Mutating a minibinder against a YdhG-like protein

The target was a YdhG-like domain-containing protein from Psychroflexus.

Target sequence: MSNKTQPTKASVSDFLNQIENDTQKQDCIKLNHFFKKVSSKEPTLWGSVIIGYGDYHYKYKSGREGDWFQLGYSPRKAYTSLYVYHNTPENKKLLEKLGKFKMGKSCINIKYLEDIELSVLKEICLNSIQFLNETYTDE

Starting binder: GEEELAPLEFKSLRELVRYIRRLARRLEALYDEDDPLSPAEQFYVGQALDAGEEEGDEEKAAARFQETAVYLQRRLNQ

Computed backbone of the complex, before any changes:
Amino acid sequence: MSNKTQPTKASVSDFLNQIENDTQKQDCIKLNHFFKKVSSKEPTLWGSVIIGYGDYHYKYKSGREGDWFQLGYSPRKAYTSLYVYHNTPENKKLLEKLGKFKMGKSCINIKYLEDIELSVLKEICLNSIQFLNETYTDE
Amino acid sequence: GEEELAPLEFKSLRELVRYIRRLARRLEALYDEDDPLSPAEQFYVGQALDAGEEEGDEEKAAARFQETAVYLQRRLNQ
Repeated sequence: MSNKTQPTKASVSDFLNQIENDTQKQDCIKLNHFFKKVSSKEPTLWGSVIIGYGDYHYKYKSGREGDWFQLGYSPRKAYTSLYVYHNTPENKKLLEKLGKFKMGKSCINIKYLEDIELSVLKEICLNSIQFLNETYTDE
Repeated sequence: GEEELAPLEFKSLRELVRYIRRLARRLEALYDEDDPLSPAEQFYVGQALDAGEEEGDEEKAAARFQETAVYLQRRLNQ
């Protein structure tokens, strides 16, 4: 069974321009620039609502497998979800320095980009990319 | 869409949220650190467990949670 959420050819620029809240729109434009720089990848719209950067293939002992993005974010109505975190000891310590956020099950939720430290977010993202590359680089 | 294994009719968004949270916890119970949730499973489990009051448009929220319910039902039926 393939994942329902897949990369698309939809315009990320058009998606960002349609964000209704002006502050969130500017935050997401800044996040696009940030993730492009950190990942060295171009953005892709995954499904209808997730802007993702990079990709990897996973396969588990059970035979479950699929493709997923390495880093991403999704503007929600009241907050922006950052899909940047893998639970490593280093990343756990970095969360203490990140700023104002709420931890979701699989994401970091922020109200405003100014509430967090981008230098800390960069370290979290780089650690997560390294973790994924080390875990799933054996093609 | 054709993968509907049970009718998804709910009287309220709250009832739908309660249902998908239950499915998410059941799915989590099937896996552990040796055979963890996949990234996609984590995403949909997160959608279910993080469902809350900060959703603005109830119609759009209901659509997302219905999609989450369908995904979780299919995974639990595998």

Nothing was measured: the structures and all effects on binding are computational predictions.

The binder with Ala40 to Glu was predicted to bind far more strongly than the starting design. Ala40, early in helix 2, had rested against the target's Asn3 and Trp68. Glutamate kept those contacts and added hydrogen bonds to the target's Thr5 and the backbone of Lys4 and Thr5. A carboxylate can accept bonds that a methyl group cannot, which probably explains the gain. This variant became the baseline.

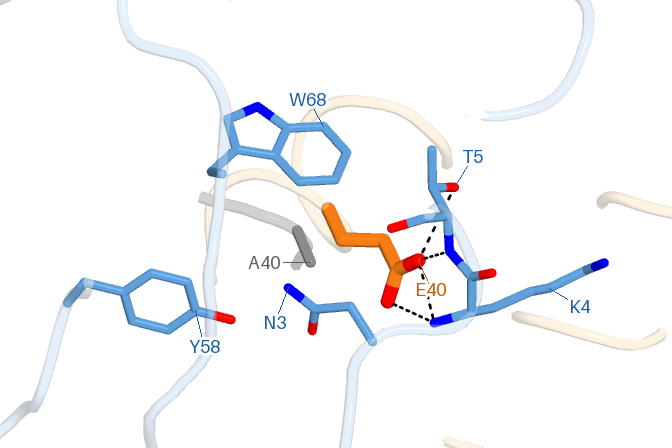
Ala40 to Glu beside the target's Asn3, Lys4, Thr5 and Trp68, with the old side chain gray, the new one orange and target residues blue. Here and below, any dashes link polar atoms that lie close in one sampled model; the text goes by what most predictions agree on, which may be fewer bonds.

With Glu40 to Trp, predicted affinity fell far below the baseline. No reliable bound structure emerged, so the new contacts are unknown. Presumably a bulky indole could not replace the carboxylate's hydrogen bonds to the target's N-terminal segment. Glu40 stayed.

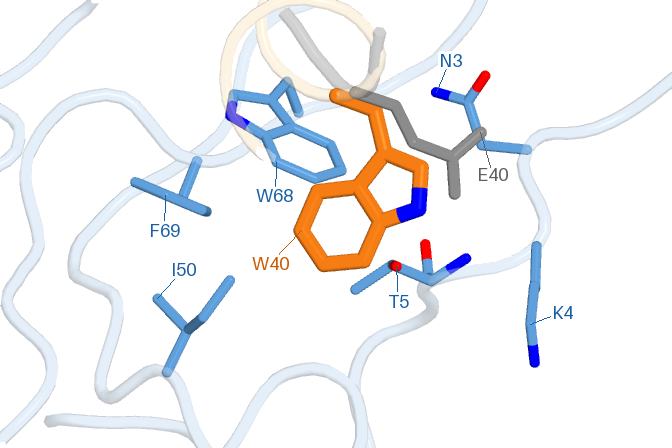
Glu40 to Trp, superimposed on the earlier pose, near the target's Lys4, Thr5 and Trp68.

Introducing Pro39 to Val was expected to make binding much weaker. Like proline, valine lay against the target's Tyr58 and Trp68, and its backbone gained a hydrogen bond to the target's Tyr60. However, binder Leu37 lost its own bond to Tyr60, and binder Glu40 lost one to the target's Thr5. Proline's rigid ring, at the start of helix 2, may have held these neighbors in position, and it was retained.

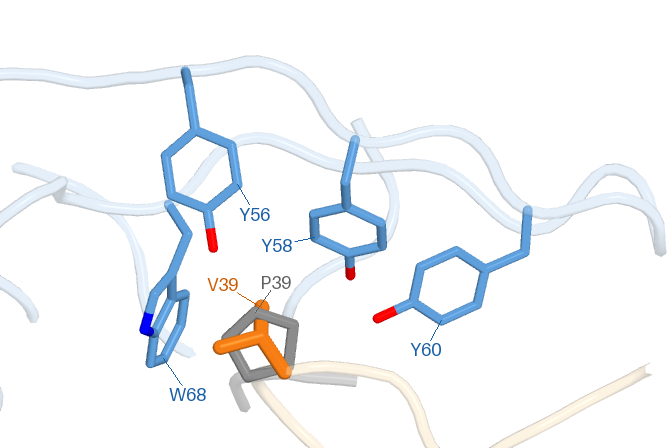
Pro39 to Val among the target's Tyr56, Tyr58, Tyr60 and Trp68.

Were Phe43 to Leu adopted, the model suggested, the target would be held about as tightly as by the baseline. Leucine preserved this helix 2 position's contacts with the target's Ile50 and Tyr83 and also met Trp68. The hydrophobic patch apparently did not require an aromatic partner, but with no clear gain, Phe43 remained.

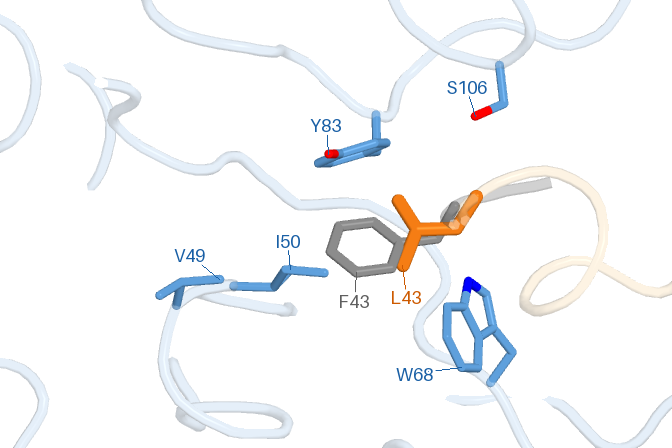
Phe43 to Leu facing the target's Ile50, Trp68 and Tyr83.

Glu54 to Tyr essentially left predicted binding unmoved. The loop glutamate had formed a salt bridge with the target's Arg76, whereas tyrosine only grazed the target's Lys77. That ion pair seemed to contribute little, as is common for exposed charges. The mutation was not kept.

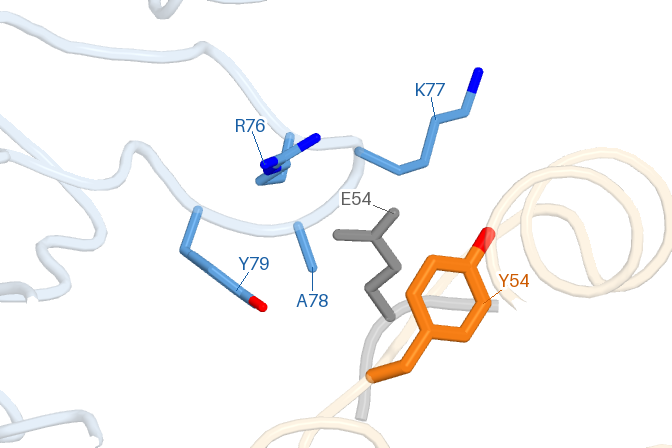
Glu54 to Tyr near the target's Arg76 and Lys77.

Val45 to Tyr appeared to leave computed affinity lower than the baseline's. Both side chains lay against the target's Lys105 from helix 2, and binder Asp34 even gained contacts with the target's Lys61 and Ser62. The contacts did not explain the loss. Valine was kept.

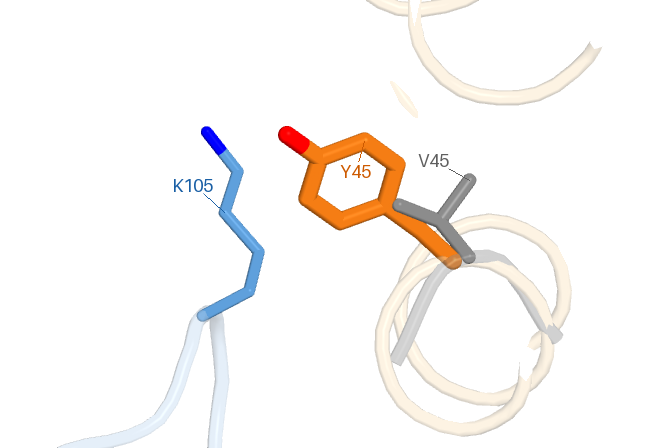
Val45 to Tyr beside the target's Lys105.

The binder with Glu53 to Leu was comparable to the baseline in predicted binding. This loop position gave up a salt bridge to the target's Lys102, and leucine found no lasting partner. Meanwhile, binder Asp50 gained contacts with the target's Gly104 and Lys105 backbone. Either the bridge mattered little or the changes offset each other, and the baseline stood.

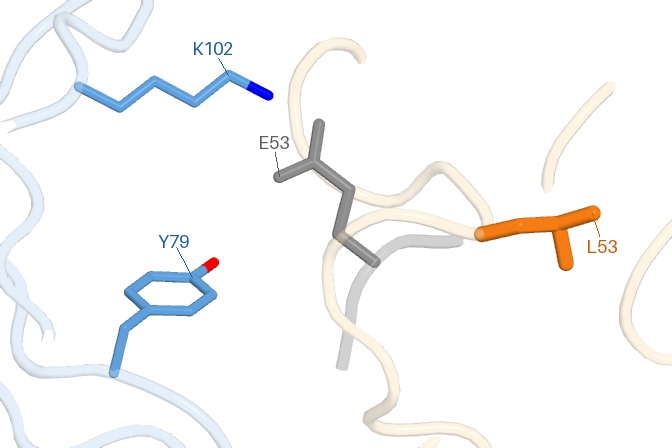
Glu53 to Leu near the target's Tyr79 and Lys102.

For Pro39 to Trp, modelled affinity was greatly diminished, and the variant was dropped. The model could not place the binder with confidence. Proline had nestled against the target's Tyr58 and Trp68, where tryptophan may simply have been too large. Together with the valine result, this suggested a need for proline's particular shape and backbone restraint.

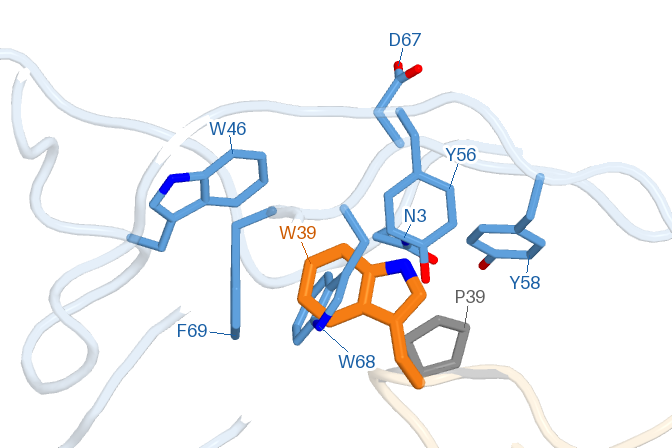
Pro39 to Trp, superimposed on the earlier pose, among the target's Tyr56, Tyr58 and Trp68.

Adding Gln42 to Glu, Phe43 to Ile and Glu67 to Trp together was predicted to weaken binding. In helix 2, binder position 42 lost its backbone hydrogen bond to the target's Ser106, and Ile43 touched the target's Tyr83 but no longer Ile50. In helix 3, Trp67 still lay against the target's Lys4 but could not form glutamate's salt bridge. Any of these losses could have mattered, and the whole set was discarded.

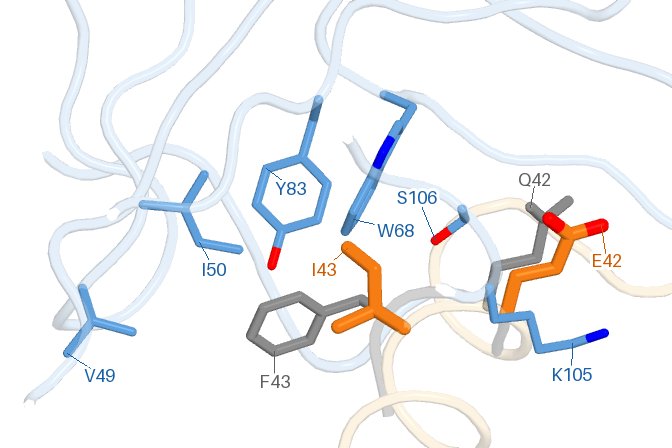
Phe43 to Ile and Gln42 to Glu near the target's Ile50, Tyr83, Lys105 and Ser106.

With Gln78 to Arg, the target was expected to be held about equally tightly. Neither side chain at the binder's C-terminus made a persistent contact with the target, so the added charge probably had nothing to act on. Gln78 stayed.

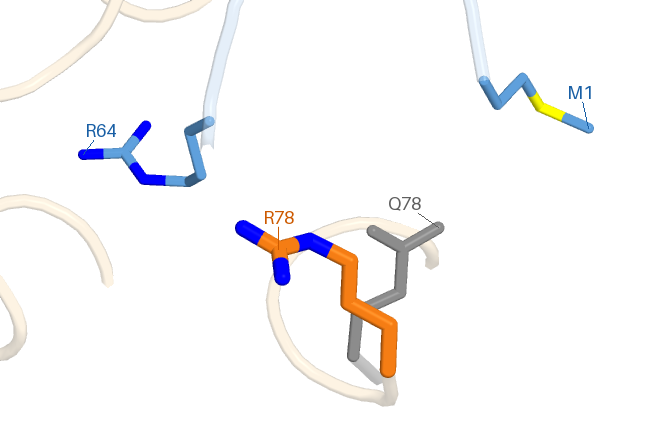
Gln78 to Arg with the target's Met1 and Arg64.

Together, Ser38 to Thr, Gln47 to Ser and Glu53 to Asp pushed predicted binding upward, giving a new baseline. Just before helix 2, Thr38 kept serine's contact with the target's Tyr58 and also reached the target's Arg64, perhaps through its extra methyl group. Ser47, in helix 2, preserved the hydrogen bond to the target's Arg76 with a shorter side chain, while Asp53 lost the bridge to the target's Lys102. Binder Phe43, Tyr44 and Asp50 gained contacts with the target's Trp68, Thr5 and Tyr79, respectively. Helix 2 may have seated better, though no single mutation could be credited.

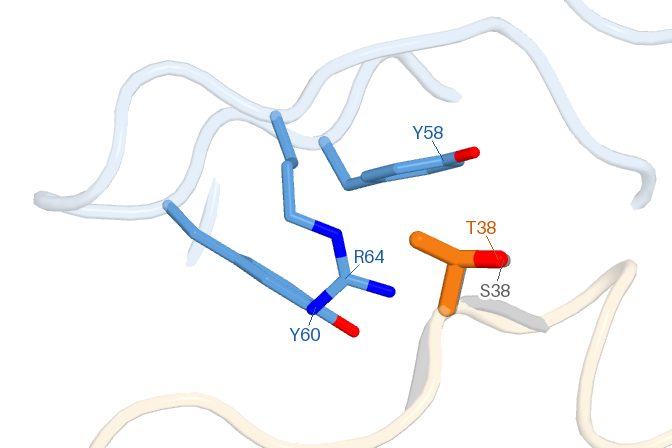
Ser38 to Thr beside the target's Tyr58, Tyr60 and Arg64.

The combination of Glu41 to Arg, Arg64 to Ala and Tyr71 to Val seemed to leave predicted affinity far lower, and it was rejected. There was no trustworthy complex to inspect. In the baseline, Glu41 in helix 2 had paired with the target's Arg64, which an arginine would tend to repel. In helix 3, the binder's own Arg64 had hydrogen-bonded to the backbone of the target's Pro75, and Tyr71 had lain against the target's Lys4. Shortening both probably removed support, but the effects could not be separated.

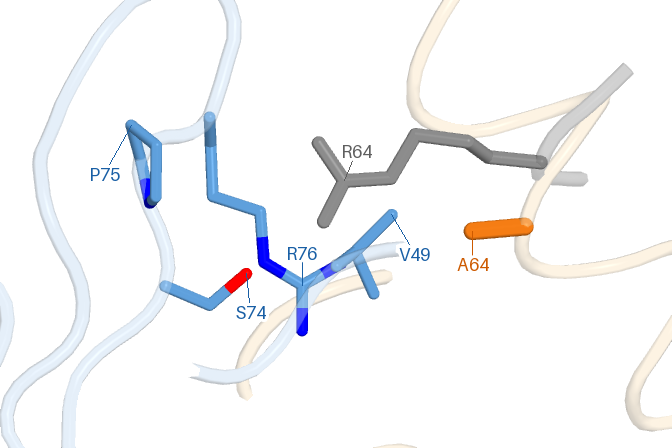
Binder Arg64 to Ala, superimposed on the earlier pose, near the target's Val49, Ser74, Pro75 and Arg76.

The binder with Glu3 to Asp was predicted to bind much like the baseline. This conservative change near the binder's N-terminus lay away from the interface, with no stable target contact before or after. It was not carried forward.

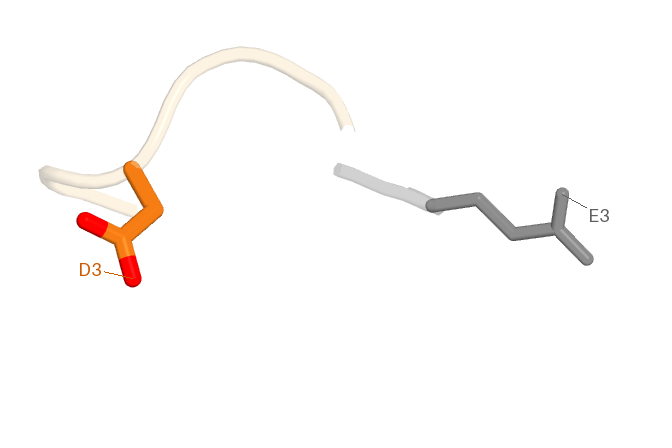
Glu3 to Asp, with the old binder superimposed on the new pose and no target residue near enough to draw.

With Gln42 to Ala, computed affinity was retained. This helix 2 residue hydrogen-bonded to the target's Ser106 through its backbone, and alanine did the same. The glutamine side chain therefore looked dispensable, although the baseline kept it.

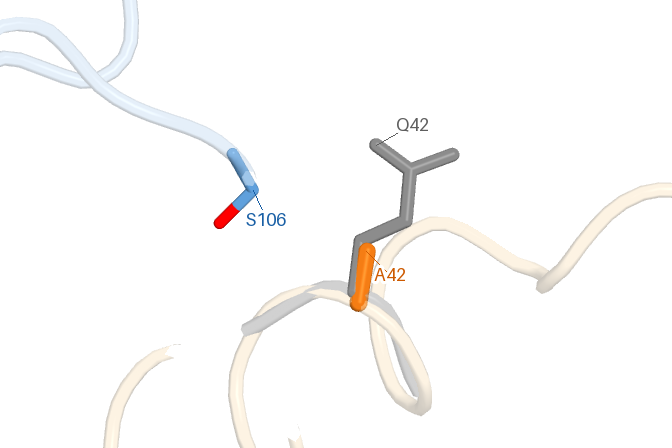
Gln42 to Ala beside the target's Ser106.

Introducing Glu28 to Tyr, Glu55 to Met and Arg64 to Glu was expected to make binding weaker. In helix 1, Tyr28 still met the target's Lys105, but without the salt bridge. The loop residue Glu55 had only brushed the target's Ala78, and methionine made no lasting contact. Binder Glu64 might have seemed a better partner for the target's Arg76, yet it scarcely reached it and lost arginine's hydrogen bond to the target's Pro75 backbone. That bond may have outweighed the charge repulsion, though the other mutations clouded the comparison. None was kept.

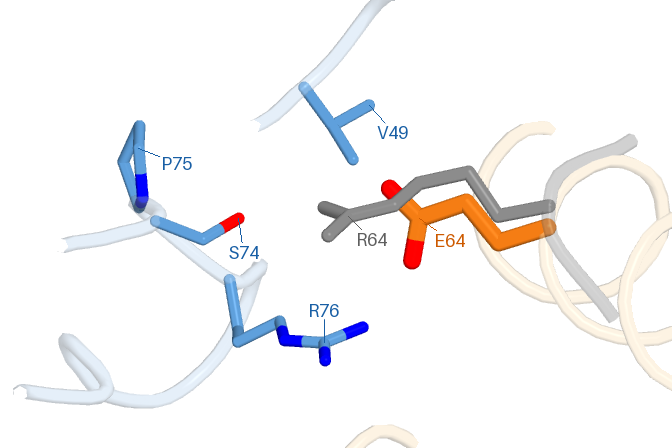
Binder Arg64 to Glu near the target's Val49, Ser74, Pro75 and Arg76.

With Glu58 to Asp in place, the target was predicted to be held more tightly than by the baseline. Glutamate, in the loop before helix 3, had touched the target's Lys77 without pairing with its charge. Aspartate kept the contact and formed a salt bridge, probably because the shorter side chain placed its carboxylate better. The mutation was adopted.

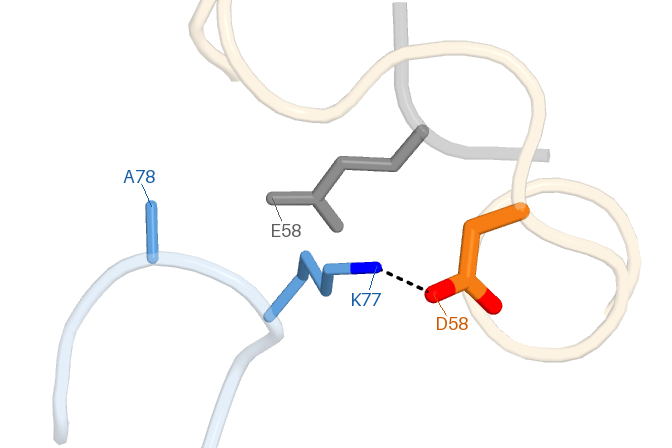
Glu58 to Asp beside the target's Lys77 and Ala78.

That variant was the best overall, with a confidently modelled interface and far stronger predicted binding than the starting design. It carried Ser38 to Thr, Ala40 to Glu, Gln47 to Ser, Glu53 to Asp and Glu58 to Asp.

Final binder: GEEELAPLEFKSLRELVRYIRRLARRLEALYDEDDPLTPEEQFYVGSALDAGDEEGDDEKAAARFQETAVYLQRRLNQ

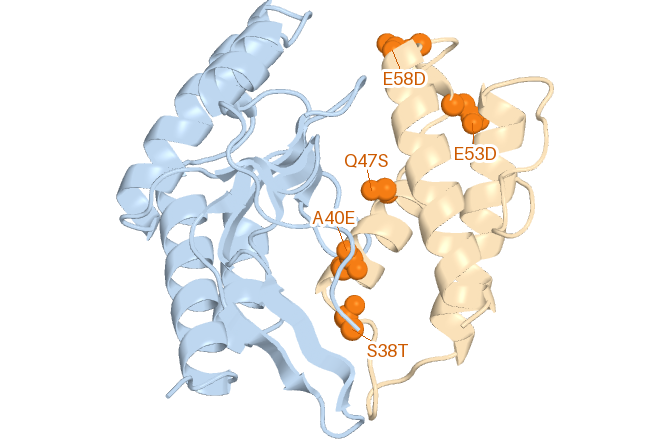
The final complex, with the target pale blue, the binder pale orange and side chains that differ from the start as orange spheres.

For this target, the predictions favored an interface built around the start of binder helix 2. They called for proline at position 39 against the target's Tyr58 and Trp68, and glutamate at 40 to hydrogen-bond with the target's Lys4 and Thr5. Position 43 took phenylalanine or leucine against the target's Ile50 and Tyr83. Further out, aspartate at 58 was preferred for the target's Lys77, and threonine at 38, serine at 47 and aspartate at 53 were favored as a group.

On evidence from combined mutations only, the predictions also supported keeping binder Glu28 and Glu41 opposite the target's Lys105 and Arg64, binder Tyr71 against the target's Lys4, and binder Arg64 bonded to the target's Pro75 backbone. Binder positions 3, 42, 53, 54 and 78 tolerated the single substitutions tried. The predictions argued against replacing Pro39, putting tryptophan at 40 or enlarging Val45 to tyrosine: well-placed polar groups gained more here than added bulk.